A nanobody against the bacterial toxin RelE

The starting design was a nanobody that lay across the strands of its target, the bacterial toxin RelE, holding on through CDR2, CDR3 and a little of its framework. All structures and outcomes here are computed predictions, untested by experiment.

Target sequence: MRIIAVKNLKEFWERHPQAKNSLKSWHDETKKANWNNTQDIKKRYIRADFLKNNRVIFDISGNRCRLVVEINYNFKIVFIKFIGTHKEYEEIDPEMINEY

Starting nanobody: QVQLVESGGGSVQAGGSLRLSCAASGRTDSITAMAWFRQAPGKERENVAVIISEDDSTYYAESVKGRFTISRDNAKNTVYLQMNSLKPEDTAVYYCAAEAASRSRSGYLISEYYWGQGTQVTVSS

Here is the predicted structure of the unmutated complex.
């Protein structure tokens, strides 16, 4: 998959160094992945949540971090919509981020 | 905030060409990708092309590959869609879209999707 807005991961793990290895692992695995549908993701990330508008929530670093992405399966692109702590995630609507 | 304004739509005969433009204004330095979508009457909106701000890499829907070219002029904050060998099936409203990063009041980064008003493209046989 092509991953967009990787800068957002780097900014987050610079503030949260304990998440760095987990986020880098997710990034490296996803970059090599060829996801065609949600089942391909669920096989690897069994606790992933699937939302409207091709959005996916990943639990990273033992539930300390939430990663929200939007996936274009046709283009094999993953857009990073949000990366934050569990507490920061409670402040957003992950389906409605674009409505700001 | 990002504002998008499309132009260049119109009517053309099959086999013709059109060039759409999308001018971005506001926080254009936060744009990570720009895209063209289209929606024909009675159909779902389709992503036809994407350009990535980081390296200008491009992606195309199979239905337009080899006929359409997305490009960017960074100096003007403008994205183009060159549409060649147009077919009646290309008739739709074309929308420009931008993915842009922003920072919440709490300081975390989020990514937002902004839309233009759309421009009509009509291809007659």
């Amino acid at each position: 998959m092509r991953i967009i807005a990787v800068k957002n991961l780097k900014e987050f793990w610079e503030r949260h160094p304990q998440a760095k290895n987990s986020l880098k692992s997710w990034h490296d695995e996803t970059k090599k992945a060829n996801w065609n549908n949600t089942q391909d993701i669920k096989k690897r990330y069994i606790r992933a949540d699937f939302l409207k508008n091709n959005r996916v929530i990943f639990d990273i670093s033992g539930n300390r971090c939430r990663l929200v992405v939007e996936i274009n399966y046709n283009f094999k692109i993953v857009f990073i919509k949000f990366i934050g702590t569990h507490k920061e995630y409670e402040e957003i609507d992950p389906e409605m981020i674009n409505e700001y | 905030q990002v504002q998008l304004v499309e132009s260049g739509g119109g009517s053309v005969q099959a086999g013709g060409s059109l060039r759409l433009s999308c001018a971005a204004s506001g926080r254009t330095d936060s744009i990570t990708a720009m895209a063209w979508f289209r929606q024909a009457p009675g159909k779902e909106r389709e992503n036809v092309a994407v350009i990535i701000s980081e390296d200008d890499s491009t992606y195309y829907a199979e239905s337009v590959k080899g006929r359409f070219t997305i490009s960017r002029d960074n100096a003007k904050n403008t994205v183009y869609l060159q549409m060649n060998s147009l077919k009646p099936e290309d008739t739709a409203v074309y929308y420009c879209a931008a993915e842009a990063a922003s920072r919440s009041r709490s300081g975390y980064l989020i990514s937002e999707y902004y839309w233009g008003q759309g421009t009509q493209v009509t291809v007659s046989s």

Numbering runs sequentially along each chain. In CDR2, Glu54 and Asp55 formed salt bridges with the target's Arg2, and Ser57 and Tyr59 hydrogen bonded to it. Binder Ile52 rested against target Arg2 and Ile4, and Tyr59 against target Arg2, Phe75 and Ile77. The binder's Asn47, Val50 and Ala61 also gathered around Phe75.

In CDR3, Glu99 paired with target Lys81, while Ser111 bonded to that lysine backbone to backbone. Binder Arg103, Ser106, Tyr108 and Leu109 reached the target's helices. This design was the first reference.

Our model estimated that changing valine 50 to alanine and serine 111 to glutamate greatly diminished binding. No reliable pose emerged. Alanine would offer target Phe75 less surface, and glutamate might fit poorly where the backbones met at target Lys81, but either replacement could have been responsible.

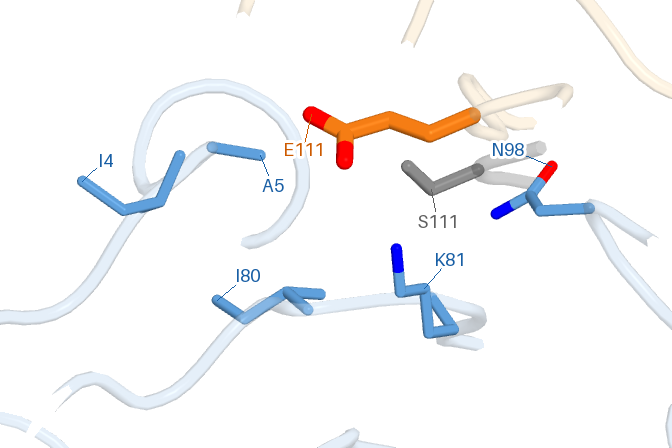
Serine 111 to glutamate near target Ile80, Lys81 and Asn98, with the old side chain gray, the new one orange and target residues blue. In every panel, a dashed line is a polar contact in that particular model; the text follows the consensus of the predictions, so the two can differ.

The variant with tyrosine 59 to aspartate and arginine 103 to tyrosine lost much of its predicted affinity. The model could not place it with confidence. Aspartate lacks the ring that covered target Phe75 and Ile77, and tyrosine could not reproduce the salt bridge from Arg103 to target Glu11.

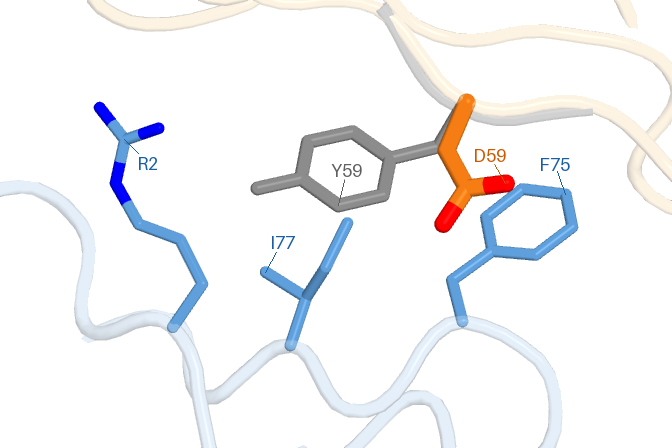
Tyrosine 59 to aspartate, overlaid on the reference pose, with target Arg2, Phe75 and Ile77.

For glutamate 54 to arginine with tyrosine 59 to asparagine, the takeaway was that modelled binding deteriorated sharply. The pose became uncertain. A salt bridge to target Arg2 had presumably become a repulsion, while a small amide replaced the aromatic ring nearby.

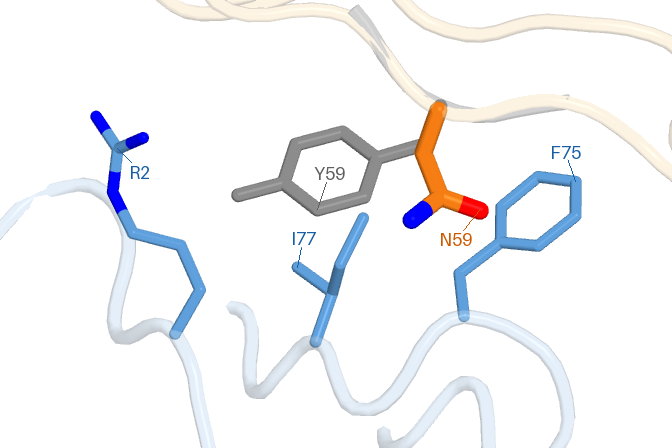
Tyrosine 59 to asparagine, laid onto the reference pose beside target Arg2, Phe75 and Ile77.

The predicted effect of aspartate 55 to leucine with tyrosine 113 to leucine was strongly unfavorable. There was no convincing complex to inspect. Leucine cannot pair with target Arg2 as Asp55 had. Tyr113 had only grazed target Lys81, though that does not make its replacement harmless.

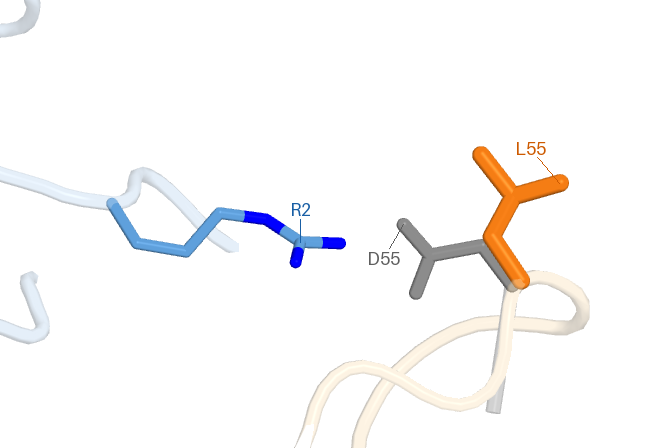
Aspartate 55 to leucine, superimposed on the reference pose, with target Arg2.

The model estimated that tyrosine 59 to tryptophan with tyrosine 108 to asparagine severely weakened binding. It found no dependable pose. Tyr108 had lain against target Phe82, Glu88, Glu91 and Ile92, a patch that asparagine was probably too small and polar to cover. Tryptophan may also have been too bulky at 59.

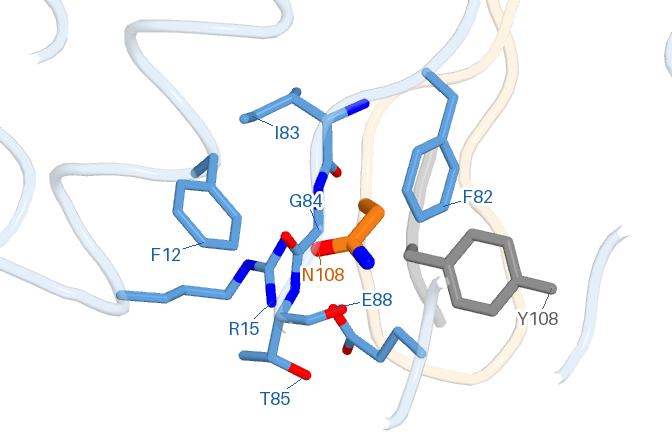
Tyrosine 108 to asparagine, overlaid on the reference pose near target Phe12, Phe82 and Glu88.

The variant carrying aspartate 55 to arginine and arginine 103 to tyrosine suffered a large loss of computed affinity. Its placement was unresolved. Both old residues had made salt bridges, to target Arg2 and Glu11 respectively, and the new arginine would bring like charge toward Arg2.

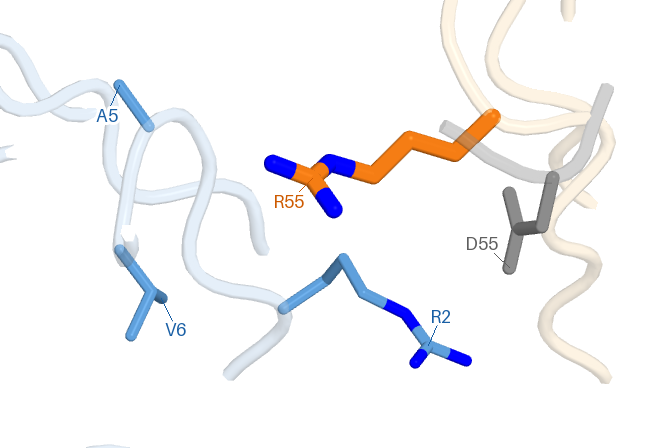
Aspartate 55 to arginine, with target Arg2, Ala5 and Val6.

With tyrosine 59 to arginine and tyrosine 108 to phenylalanine, the upshot was far poorer predicted binding. Again no pose could be trusted. Phenylalanine removes only a hydroxyl, so my suspicion fell on the positive charge introduced beside target Arg2, although the two replacements were not separated.

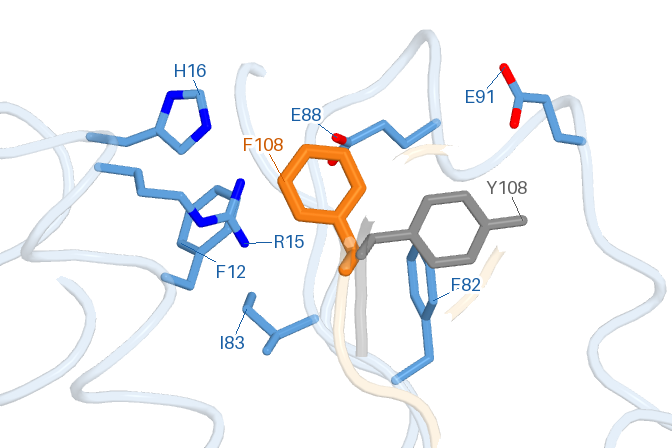
Tyrosine 108 to phenylalanine, laid onto the reference pose near target Phe82, Glu88 and Glu91.

The computed effect of serine 53 to threonine with tyrosine 113 to threonine was favorable. Position 53 made no consistent contact before or after. Thr113, however, hydrogen bonded to target Lys81 and Asn98, with a backbone hydrogen bond to Asn98 as well. Nearby, binder Leu109 gained packing against target Phe12 and a backbone pairing with Ile83, and binder Ile110 gained a backbone hydrogen bond to target Asn8.

Binder Tyr59 lost its hydrogen bond to Arg2, and Ser111 its packing against Lys81. A better seated CDR3 plausibly outweighed those losses, though Thr53 may have helped indirectly. This design became the reference, carrying both threonines forward.

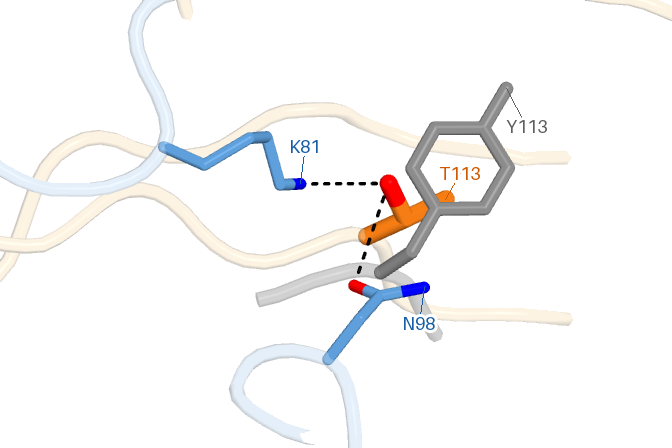
Tyrosine 113 to threonine, with target Lys81 and Asn98.

By the model's estimate, isoleucine 52 to tryptophan with tyrosine 59 to glycine greatly reduced binding. The complex was no longer well defined. Tryptophan may have crowded target Arg2 and Ile4, while glycine left no side chain to meet target Phe75 and Ile77.

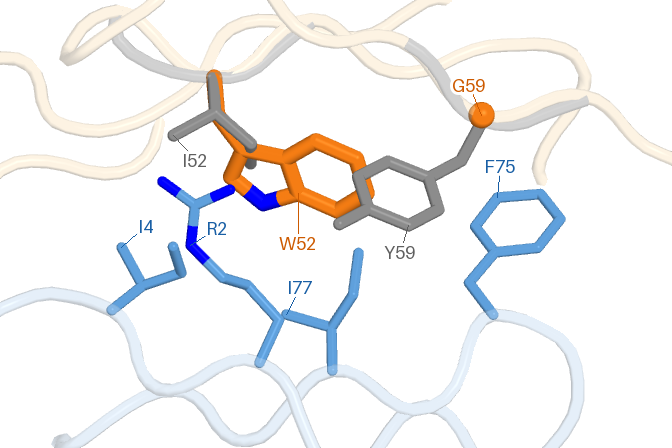
Isoleucine 52 to tryptophan and tyrosine 59 to glycine, overlaid on the reference pose, with target Arg2, Ile4, Phe75 and Ile77.

The variant combining serine 111 to glutamine and threonine 113 to leucine lost a great deal of predicted affinity. It had no credible pose. Leucine cannot make threonine's side-chain hydrogen bonds to target Lys81 and Asn98, whereas glutamine could in principle keep serine's backbone bonds to Lys81.

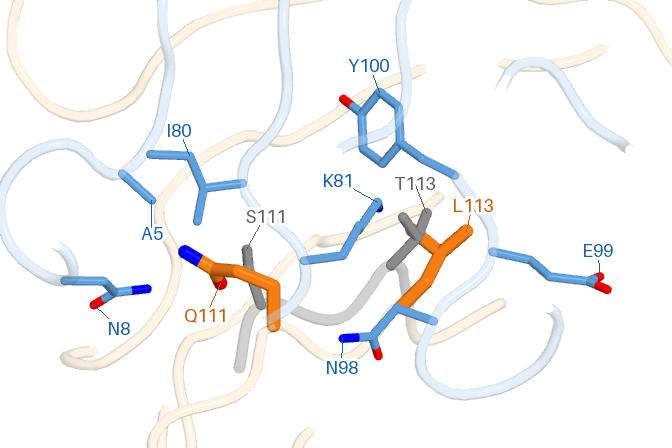
Serine 111 to glutamine and threonine 113 to leucine, with target Ile80, Lys81 and Asn98.

For tyrosine 59 to glutamine with glutamate 99 to threonine, the message was that modelled binding fell steeply. The model did not settle on a placement. Glu99 had rested on target Phe79 and paired with Lys81, and short, neutral threonine seemed ill suited to that double role. The ring at 59 was gone too.

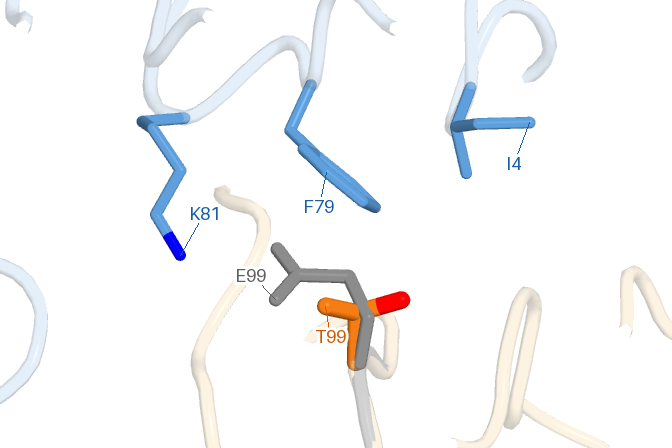
Glutamate 99 to threonine, superimposed on the reference pose, with target Ile4, Phe79 and Lys81.

Tyrosine 108 to isoleucine with threonine 113 to tryptophan had a favorable effect on predicted binding. Ile108 still lay against target Phe82, Glu88 and Glu91, but gave up the contact with Ile92 and a hydrogen bond to Glu91. Trp113 kept the backbone bond to target Asn98, and traded threonine's other hydrogen bonds for one to target Glu70 and packing against Phe79 and Asn98. An indole offers both a broad face and a hydrogen bond donor, which probably suited this mixed surface.

Elsewhere, binder Tyr59 regained its hydrogen bond to Arg2, binder Arg103 no longer sat close to the like charge of target Arg15, and binder Leu109 lost packing against target Glu11 and Phe12. Both replacements passed into the new reference, and they share the credit.

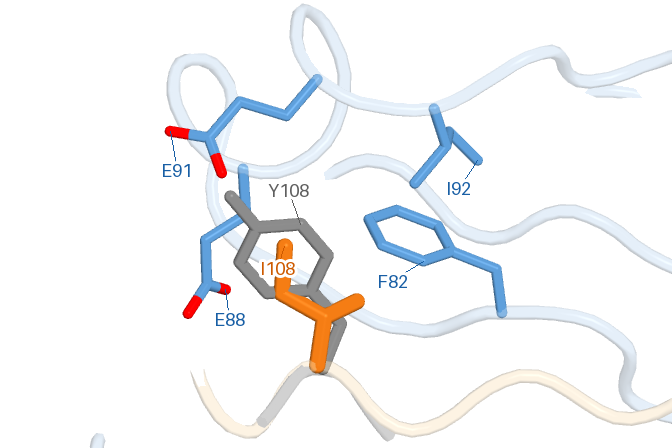
Tyrosine 108 to isoleucine, with target Phe82, Glu88, Glu91 and Ile92.

Our model estimated that isoleucine 52 to phenylalanine with leucine 109 to tyrosine sharply diminished binding. Yet Phe52 added target Ile77 and Phe79 to its contacts, and Tyr109 settled against target Asn8, which leucine had only brushed. The salt bridge from binder Glu54 to target Arg2 disappeared, which may have mattered, but the contacts hardly explain so large a drop.

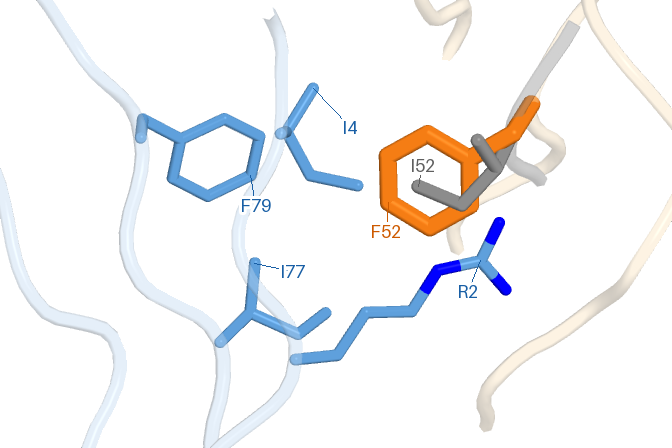
Isoleucine 52 to phenylalanine, with target Arg2, Ile4, Ile77 and Phe79.

The variant with glutamate 54 to leucine and tyrosine 59 to histidine lost predicted affinity. Leu54 made no lasting contact, and His59 stayed against target Phe75 and Ile77 but let go of Arg2. A new hydrogen bond from binder Ser111 to target Asn8 apparently did not compensate for Arg2 losing both partners.

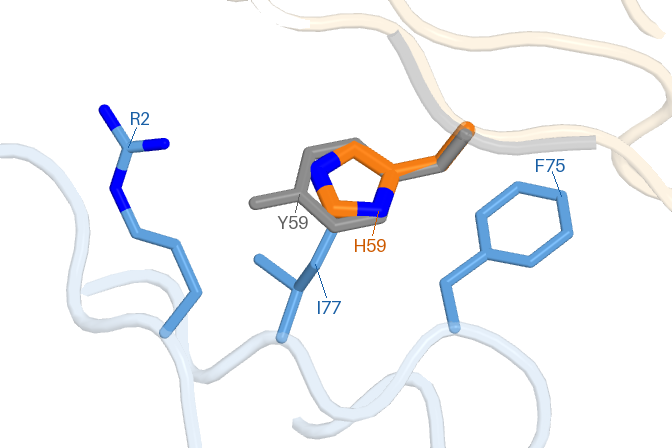
Tyrosine 59 to histidine, with target Arg2, Phe75 and Ile77.

The takeaway for aspartate 55 to glutamate with isoleucine 110 to methionine was that computed binding deteriorated. Glu55 kept the salt bridge, but target Arg2 lost its packing with binder Ile52 and its hydrogen bonds with Ser57 and Tyr59, perhaps displaced by the longer acid. Met110 gave up isoleucine's packing against target Met96 for glancing contacts. Binder Ser111 did recover its packing against Lys81.

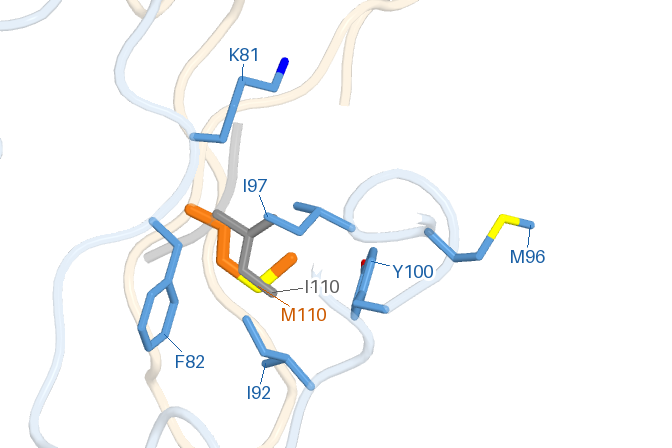
Isoleucine 110 to methionine, with target Lys81, Phe82, Ile92, Met96 and Ile97.

The predicted effect of leucine 109 to asparagine with serine 111 to glutamine was roughly neutral. Position 109 remained only lightly engaged. Gln111 preserved the backbone bonds to target Lys81 and leaned against Ile80 and Lys81. Binder Ser106 gained a hydrogen bond to the backbone of target Glu91, and binder Ile110 gained packing against target Phe82. Since glutamine was tolerated here, Leu113 looked the likelier culprit in their earlier pairing, although the surrounding sequence differed. The reference stayed unchanged.

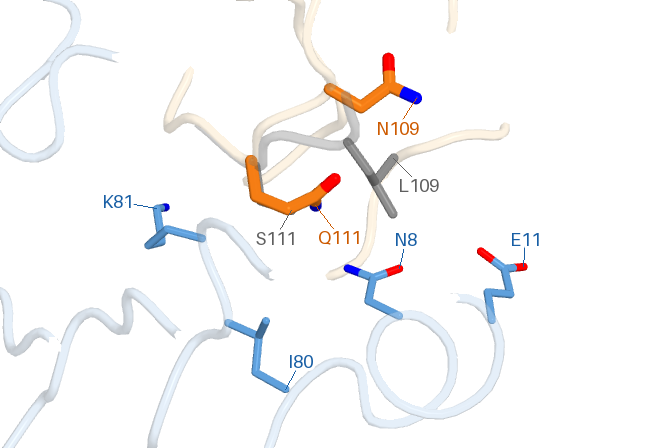
Serine 111 to glutamine and leucine 109 to asparagine, with target Asn8, Glu11, Ile80 and Lys81.

The best design overall therefore carried serine 53 to threonine, tyrosine 108 to isoleucine and tyrosine 113 to tryptophan. It was predicted to bind far better than the start, with a confidently modelled interface.

Final nanobody: QVQLVESGGGSVQAGGSLRLSCAASGRTDSITAMAWFRQAPGKERENVAVIITEDDSTYYAESVKGRFTISRDNAKNTVYLQMNSLKPEDTAVYYCAAEAASRSRSGILISEWYWGQGTQVTVSS

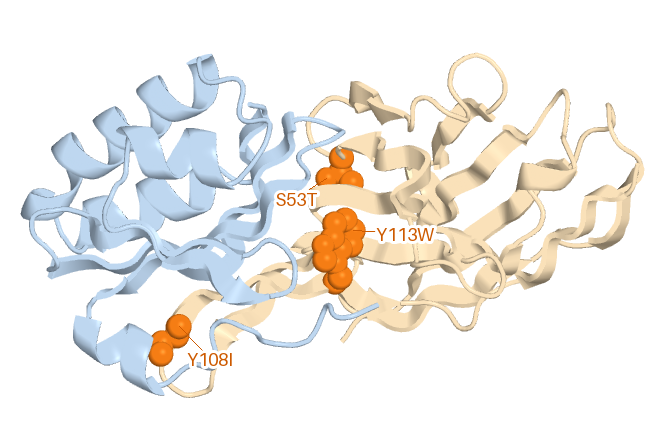
The final complex, with the target pale blue, the binder pale orange and side chains that differ from the start as orange spheres.

Replacements always came in pairs, so lessons about single positions are inferences. Around the target's Arg2, the predictions favored acids at binder positions 54 and 55, preferably the short aspartate at 55, supported by Ile52 and Ser57. They favored tyrosine at 59, which could both hydrogen bond to Arg2 and cover target Phe75 and Ile77. Every design that replaced it fared worse.

In CDR3, they favored Glu99 opposite target Lys81, an intact backbone pairing at 111, a hydrophobic side chain at 108 against target Phe82, and isoleucine at 110 against target Met96. Position 113 did well with side chains that hydrogen bonded to the target, and best with tryptophan, which also covered target Phe79. The predictions argued against positive charge or lost acids near Arg2, aromatic bulk at binder position 52, and leucine at 113.